Tuning an antibody Fv against a cupin domain

The target is a cupin type-2 domain-containing protein from Pseudomonadota: MRPEYGVLVCRLLEHLPKPVATGFGTSIVEVVPGGAVDLHSHHEHELWVLISGSGLFEADGQTTPVTGTMLFYIAPHQMHAIRNTDPEISLNFLSMWWD

The starting design is an antibody Fv with two chains, VH and VL: VH: EVQLVESGGGLVQPGGSLRLSCAASGFKIKYFYINWVRQAPGKGLEWVGEIESKRGGSTTHYAESVKGRFTISRDDSKNSLYLQMNSLKTEDTAVYYCARRNYVLIRGGRFKGGLDPWGQGTTVTVSS VL: DIVMTQTPLSLSVTPGQPASISCKSSQSVVDSDGNTYLNWVLQKPGQSPQRLITEVSNRHSGVPDRFSGSGSGTDFTLKISRVEAEDVGVYYCMQLLELITFGQGTKLEIK

The predicted pose of the binder on its target:
């Protein structure tokens, strides 16, 4: 995992025994307690799959509590963010993106 | 709720020293880049310096106007950072804010986001 | 240092009318991956600064859609399509590509 700015990211395809050209990228993301991924957008499609922890997901001005196993689809150019509102427990999710 | 609170401002003579504190709650400051920004009376915002996260090596950076006179440090056990100001000048008179730098995720990369939260500020007056 | 220059430094606007603020950087604020590190910050009277727009055009949560940001490279614009009384304050552009620098600020007032 490469730690940076209150988030740890592990890009999963780099760790495969052989190189694979998949057409998509994927990573596990850890948002530390009180941390966040700021509101932003990009051209890629993206999926976020909650693994553990809790917080608030935001897209298009709407907020959704994040609990348990949840999936969020993020369309191209859709504004999105996630905040870890827990002061002690990390928020972990799988990210997958493609064009 | 994430929060930053500055303290330690006051009146000091030119050539004097003062130490400001910035206490964090709701998050651990060691995971974040934290910035000092000041605002002289009736003037705009001026970046003073930053300290990188602990994993970033706690490296500090300063504006040229304060380099060599100001020092940023962090005490992880108190969840606080400090601005040590030496050789103060009248042009250092300002409200001093601390602010946390956030990030965004694009293609599994971490890129710089905005500053949030900001503290309420603490006032430093340098005059004879 | 990357110098940020705002124009105008002061605006007095009739409610319901548009406002436009220019911000120019002395050099590109775009990184090698194509990300543009240009943000807008608002300081309302008597308050601490707060996030308004990130990466040129991305409105922060709760910011009305009458605010829009645009630009590229070294030239950027913040527009308010219909100014309201709650919009009063000082608007700063800031770059965060190389450390952080702010523009001089633009004070928005209602006439």
């Amino acid at each position: 995992m490469r730690p940076e700015y209150g988030v740890l990211v592990c890009r999963l395809l780099e760790h495969l025994p052989k190189p694979v050209a998949t057409g998509f990228g994927t990573s596990i993301v850890e948002v530390v307690p009180g941390g966040a991924v700021d509101l932003h957008s990009h051209h890629e499609h993206e999926l976020w799959v909650l693994i553990s922890g809790s917080g608030l997901f935001e897209a298009d001005g709407q907020t959704t509590p994040v609990t348990g196993t949840m999936l969020f689809y993020i369309a191209p150019h859709q504004m999105h963010a996630i905040r870890n509102t827990d002061p002690e427990i990390s928020l972990n999710f799988l990210s997958m993106w493609w064009d | 709720e994430v929060q930053l609170v500055e303290s330690g401002g006051g009146l000091v003579q030119p050539g004097g020293s003062l130490r400001l504190s910035c206490a964090a709650s709701g998050f651990k400051i060691k995971y974040f880049y934290i910035n000092w920004v000041r605002q002289a009376p009736g003037k705009g915002l001026e970046w003073v310096g930053e300290i990188e996260s602990k994993r970033g090596g706690s490296t500090t950076h300063y504006a040229e106007s304060v380099k060599g006179r100001f020092t940023i440090s962090r005490d992880d056990s108190k969840n606080s950072l400090y601005l040590q100001m030496n050789s103060l000048k009248t042009e250092d008179t300002a409200v001093y804010y601390c602010a946390r730098r956030n990030y965004v995720l694009i293609r599994g990369g971490r890129f710089k986001g905005g500053l949030d939260p900001w503290g309420q500020g603490t006032t430093v007056t340098v005059s004879s | 240092d990357i110098v940020m220059t705002q124009t105008p430094l002061s605006l007095s606007v009739t409610p319901g009318q548009p406002a436009s603020i220019s911000c120019k950087s002395s050099q590109s604020v775009v990184d090698s991956d194509g990300n543009t590190y240009l943000n807008w910050v608002l300081q309302k009277p008597g308050q601490s600064p707060q996030r308004l727009i990130t990466e040129v055009s991305n409105r922060h949560s709760g910011v009305p859609d009458r605010f829009s940001g645009s630009g590229s490279g070294t030239d950027f614009t913040l527009k308010i399509s219909r100014v309201e009384a709650e919009d009063v304050g000082v608007y700063y552009c800031m770059q965060l590509l190389e450390l952080i620098t702010f523009g001089q600020g633009t004070k928005l007032e209602i006439k």

Every structure and binding outcome here is a computed prediction, with nothing measured in an assay. Residues are numbered sequentially along each chain, not by an antibody scheme.

The design sits mainly on its long CDR-H3 loop. VH residues 102 to 106 run along the target from Ala36 to His42, and VH Arg107 forms a salt bridge with target Glu44. CDR-H1 rests near target Tyr5, Gly6 and Val32, while VL Arg51 pairs with target Asp38. Each mutant is compared with the parent sequence, meaning the best design so far.

1. The VH Asn102Glu mutant is predicted to bind the target far worse. In CDR-H3, the asparagine lies against target Asp38; with glutamate, no reliable pose emerges. Repulsion between neighboring carboxylates is a likely cause.

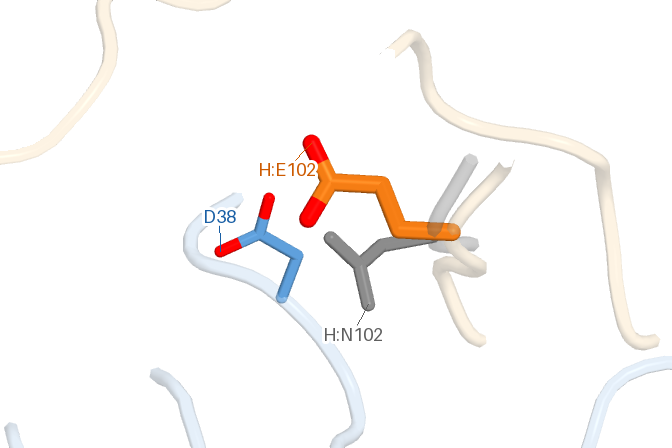
VH Asn102Glu beside target Asp38, with the old side chain gray, the new one orange and target residues blue. Here and below, any dashes link polar atoms that lie close in one sampled model; the discussion ignores those that don't recur across predictions.

2. Owing to VH Val104Tyr, the modelled complex weakens. This CDR-H3 valine nestles against target Asp38 and His40, whereas the mutant cannot be placed with confidence. An aromatic ring may be too bulky for the space.

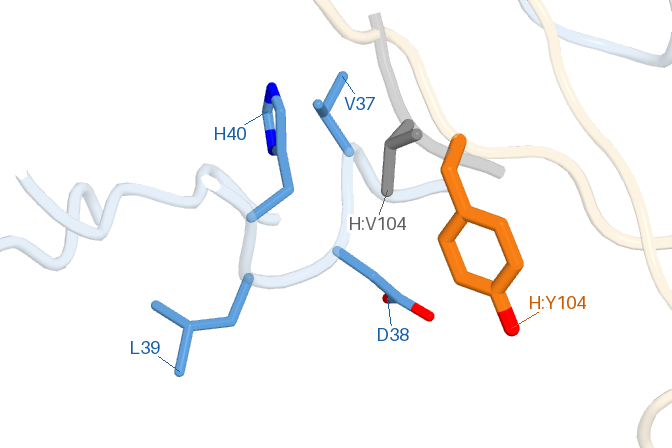
VH Val104Tyr with target Val37, Asp38, Leu39 and His40.

3. The predicted effect of VH Tyr31Gly on binding is strongly unfavorable. The CDR-H1 tyrosine touches target Val32 and shares a backbone hydrogen bond with target Gly6. The mutant has no dependable pose, perhaps because glycine both removes the packing and makes the loop floppier.

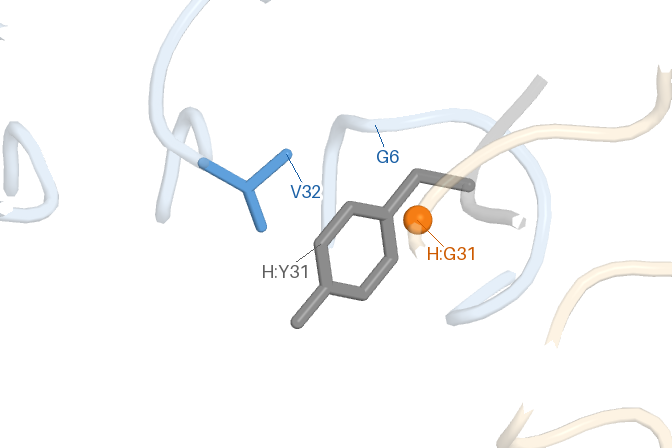
VH Tyr31Gly with target Gly6 and Val32.

4. VH Arg55Asp appears to improve predicted binding. The arginine, in CDR-H2, has no consistent partner on the target, while aspartate settles against target Pro3. A shorter side chain may fit this loop arrangement more easily. The mutant becomes the parent sequence.

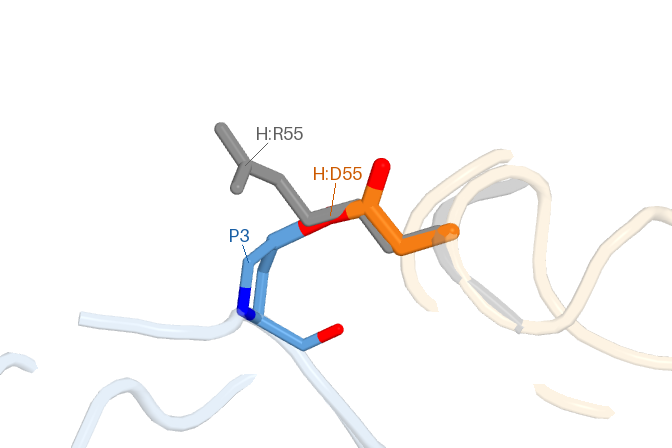
VH Arg55Asp with target Pro3.

5. The modelled grip of the VH Arg101Asp mutant loosens. In the parent sequence, this CDR-H3 arginine lies against target Tyr5 and hydrogen-bonds to it. Aspartate, probably too short to reach, keeps no lasting contact, and VH Tyr103 loses a hydrogen bond to the backbone of target Gly6.

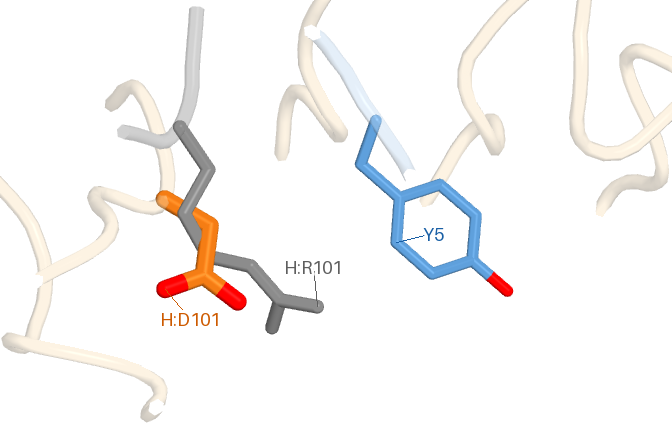
VH Arg101Asp with target Tyr5.

6. VH Gly113Lys is flagged in the prediction as probably far looser than the parent sequence. The CDR-H3 glycine only grazes target Asp38, yet lysine leaves the pose uncertain. Although a positive charge might seem welcome there, the loop may need glycine's small size or backbone freedom.

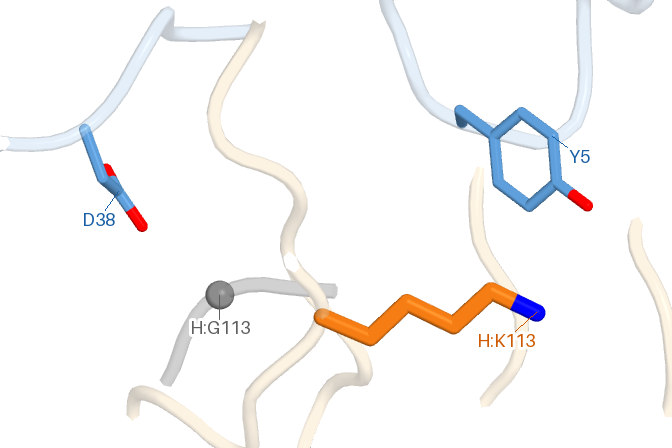
VH Gly113Lys with target Tyr5 and Asp38.

7. The mutant combining VH Arg101Ser, Val104Ser and Arg107Ser is predicted to bind worse. VH Ser101 still touches target Tyr5 but loses the hydrogen bond, and VH Ser104 merely brushes target Asp38. VH Ser107 trades the salt bridge with target Glu44 for a hydrogen bond and gives up target Arg11 and Trp97. A new salt bridge from VH Lys28 to target Glu88 apparently fails to compensate, though no single substitution can be blamed.

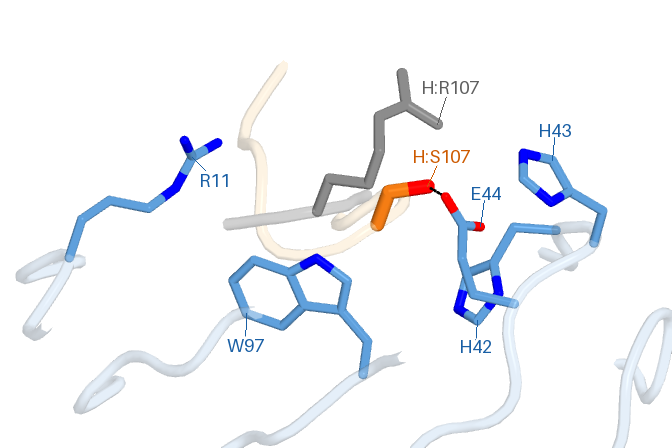
VH Arg107Ser with target Arg11, His42, Glu44 and Trp97.

8. With VH Arg110Pro, the computed complex strengthens. The CDR-H3 arginine's salt bridge to target Glu4 and hydrogen bond to the target Val7 backbone disappear, and proline lies against target Glu4, Tyr5 and Val7. Elsewhere, VH Leu105 reaches target Phe93 and VL Thr54 hydrogen-bonds to the backbone of target Leu39. Proline may stiffen the loop in a useful shape. It joins VH Asp55 in the parent sequence.

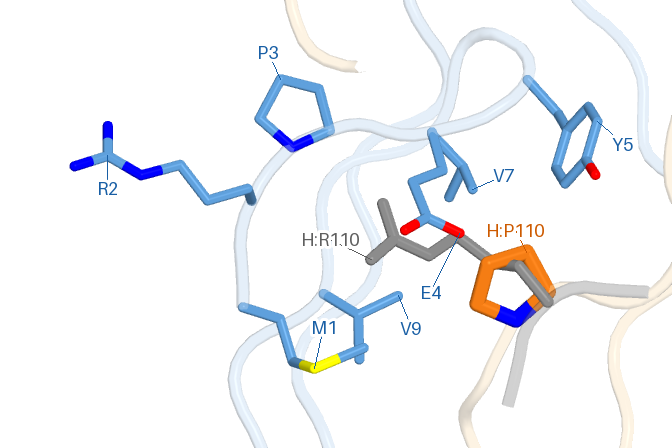
VH Arg110Pro with target Glu4, Tyr5, Val7 and Val9.

9. For VH Val104Ala, the computed effect on binding is highly unfavorable. Alanine still touches target Asp38 and His40, but neighboring VH Tyr103 loses its packing with target Gly6 and Val7 and its hydrogen bond to target Ala36. Since tyrosine also fares poorly at VH 104, valine's modest, branched shape may brace the loop without crowding it.

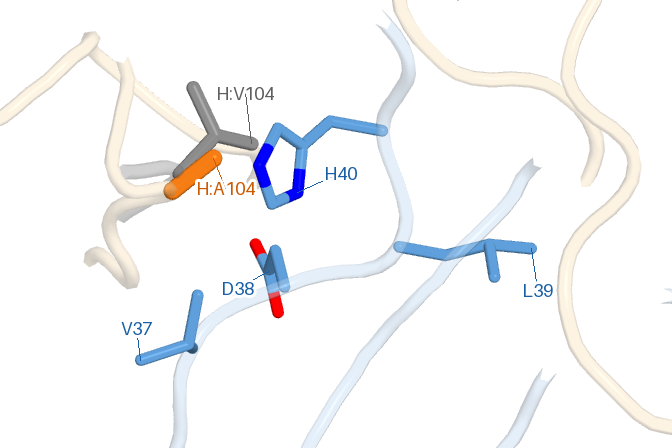
VH Val104Ala with target Val37, Asp38, Leu39 and His40.

10. VH Tyr103Arg appears to impair predicted binding severely. The CDR-H3 tyrosine covers target Tyr5, Gly6, Val7, Ala36 and Val37, and pairs its backbone with target Asp38. Arginine yields no trustworthy pose, plausibly because a flexible, charged chain suits this largely nonpolar patch badly.

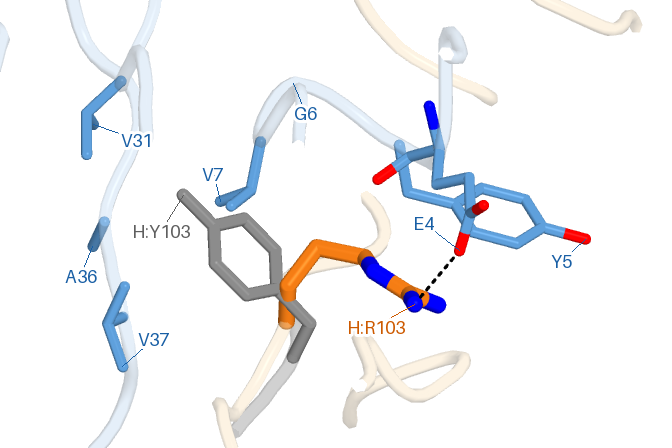
VH Tyr103Arg with target Tyr5, Gly6, Val7, Ala36 and Val37.

11. With VH Asp55Arg, Gly56Leu and Phe111Arg together, the predicted grip tightens. VH 55 leaves target Pro3, and the restored arginine now forms a salt bridge with target Glu30, touches target Leu8 and hydrogen-bonds to the target Gly6 backbone. Next door, leucine meets target Tyr5 and Gly6, where glycine had no stable contact. VH 111, in CDR-H3, has no regular partner before or after, and CDR-H1 gives up contacts with target Tyr5 and Gly6. Leucine may help position the arginine, but the credit cannot be divided, and all three enter the parent sequence.

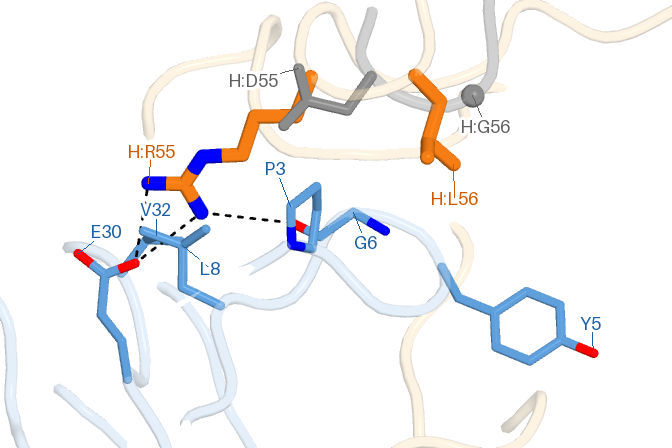
VH Asp55Arg and Gly56Leu with target Pro3, Tyr5, Gly6, Leu8 and Glu30.

12. The prediction marks VH Leu56Phe as probably much looser than the parent sequence. The ring rests on target Pro3 and Glu4 instead of Tyr5 and Gly6, and VH Arg55 loses its hydrogen bond to target Gly6. The larger side chain seems to shift CDR-H2 out of place.

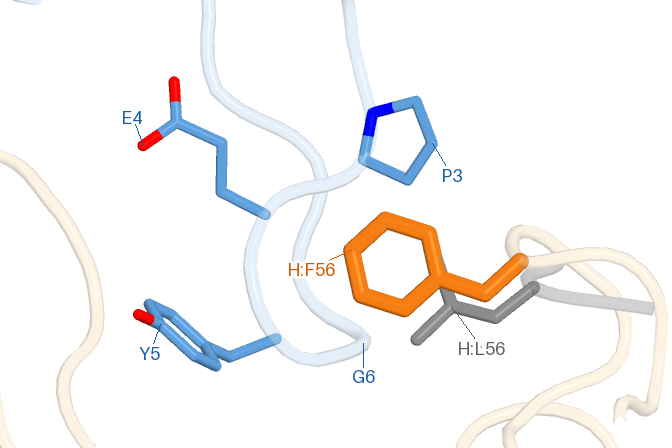
VH Leu56Phe with target Pro3, Glu4, Tyr5 and Gly6.

13. The VH Tyr103His mutant is expected to bind far worse. Histidine keeps the backbone pairing with target Asp38 and adds hydrogen bonds to the backbone of target Tyr5 and Ala36. However, VH Arg55 loses its bonds to target Gly6 and Glu30, and VH Leu56 leaves target Tyr5. The smaller, more polar ring may gain local contacts at the expense of CDR-H2.

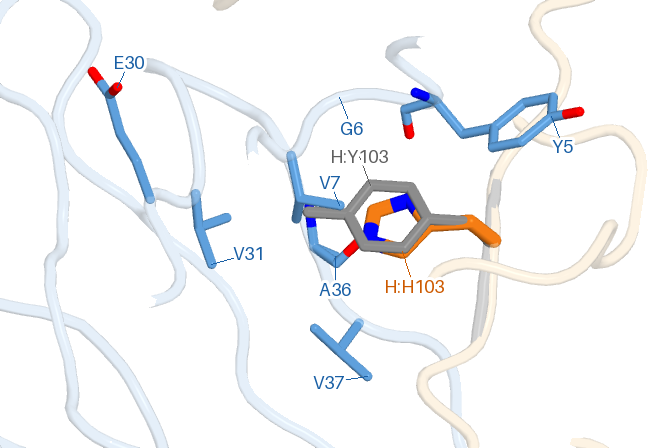
VH Tyr103His with target Tyr5, Gly6, Val7, Ala36 and Val37.

14. Owing to VH Arg55His, the predicted complex weakens. Histidine touches target Pro3 in place of arginine's contacts with target Gly6, Leu8 and Glu30, and VH Leu56 slips off target Gly6. Histidine probably lacks the reach and steady charge for the salt bridge.

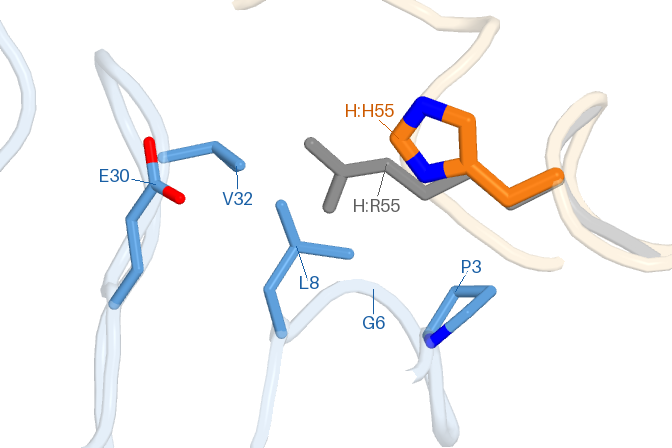
VH Arg55His with target Pro3, Gly6, Leu8 and Glu30.

15. VH Ser53His has essentially no effect on computed binding. The CDR-H2 serine scarcely reaches target Gly6, whereas histidine rests against it and hydrogen-bonds to its backbone. Loss of the salt bridge between VH Lys28 and target Glu88 may offset that gain. The parent sequence keeps serine.

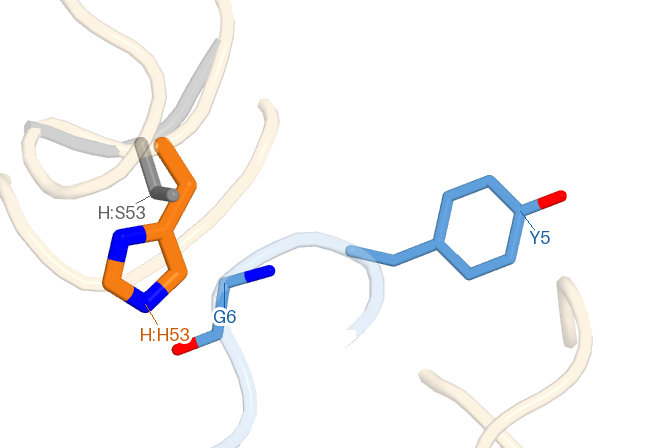
VH Ser53His with target Tyr5 and Gly6.

16. VH Arg55Ser appears to impair modelled binding. Like histidine, serine touches target Pro3 and forfeits target Gly6, Leu8 and Glu30, while VH Leu56 loses target Tyr5 and Gly6. This suggests that the two CDR-H2 neighbors work together, and arginine stays.

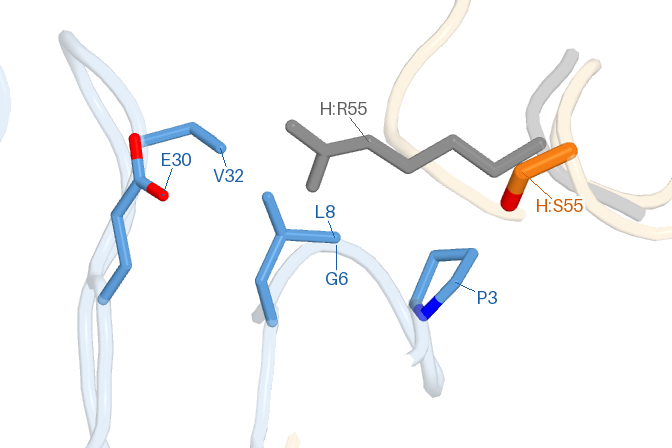
VH Arg55Ser with target Pro3, Gly6, Leu8 and Glu30.

The best design overall is mutant 11: VH: EVQLVESGGGLVQPGGSLRLSCAASGFKIKYFYINWVRQAPGKGLEWVGEIESKRLGSTTHYAESVKGRFTISRDDSKNSLYLQMNSLKTEDTAVYYCARRNYVLIRGGPRKGGLDPWGQGTTVTVSS VL: DIVMTQTPLSLSVTPGQPASISCKSSQSVVDSDGNTYLNWVLQKPGQSPQRLITEVSNRHSGVPDRFSGSGSGTDFTLKISRVEAEDVGVYYCMQLLELITFGQGTKLEIK

It has a confidently modelled interface and is predicted to bind far better than the start. It differs by VH Gly56Leu, Arg110Pro and Phe111Arg, since VH 55 has returned to arginine.

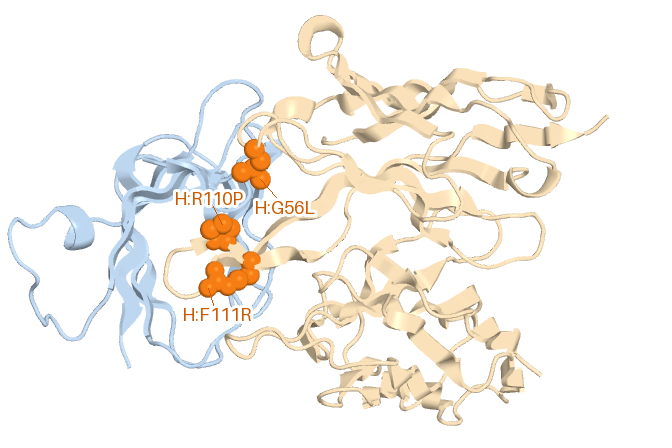
The final complex, with the target pale blue, the binder pale orange and side chains that differ from the start as orange spheres.

What does this target want from a binder? The predictions favor a CDR-H3 laid along target residues 36 to 44, with tyrosine at VH 103 over the nonpolar patch, a compact valine at VH 104 and proline at VH 110 against the target's N-terminal stretch. Arginine is preferred to aspartate at VH 101. The best design also keeps hydrophobic packing at VH Leu105 and salt bridges from VH Arg107 to target Glu44 and VL Arg51 to target Asp38, though none of these is tested alone.

In CDR-H2, the predictions favor arginine at VH 55 beside leucine at VH 56, reaching target Glu30, Tyr5 and Gly6. That preference depends on context, since aspartate beats arginine in the starting background. In CDR-H1, they favor keeping VH Tyr31 against target Val32. They disfavor glutamate at VH 102, lysine in place of VH Gly113, phenylalanine at VH 56, histidine or arginine at VH 103, and either shrinking or greatly enlarging VH Val104.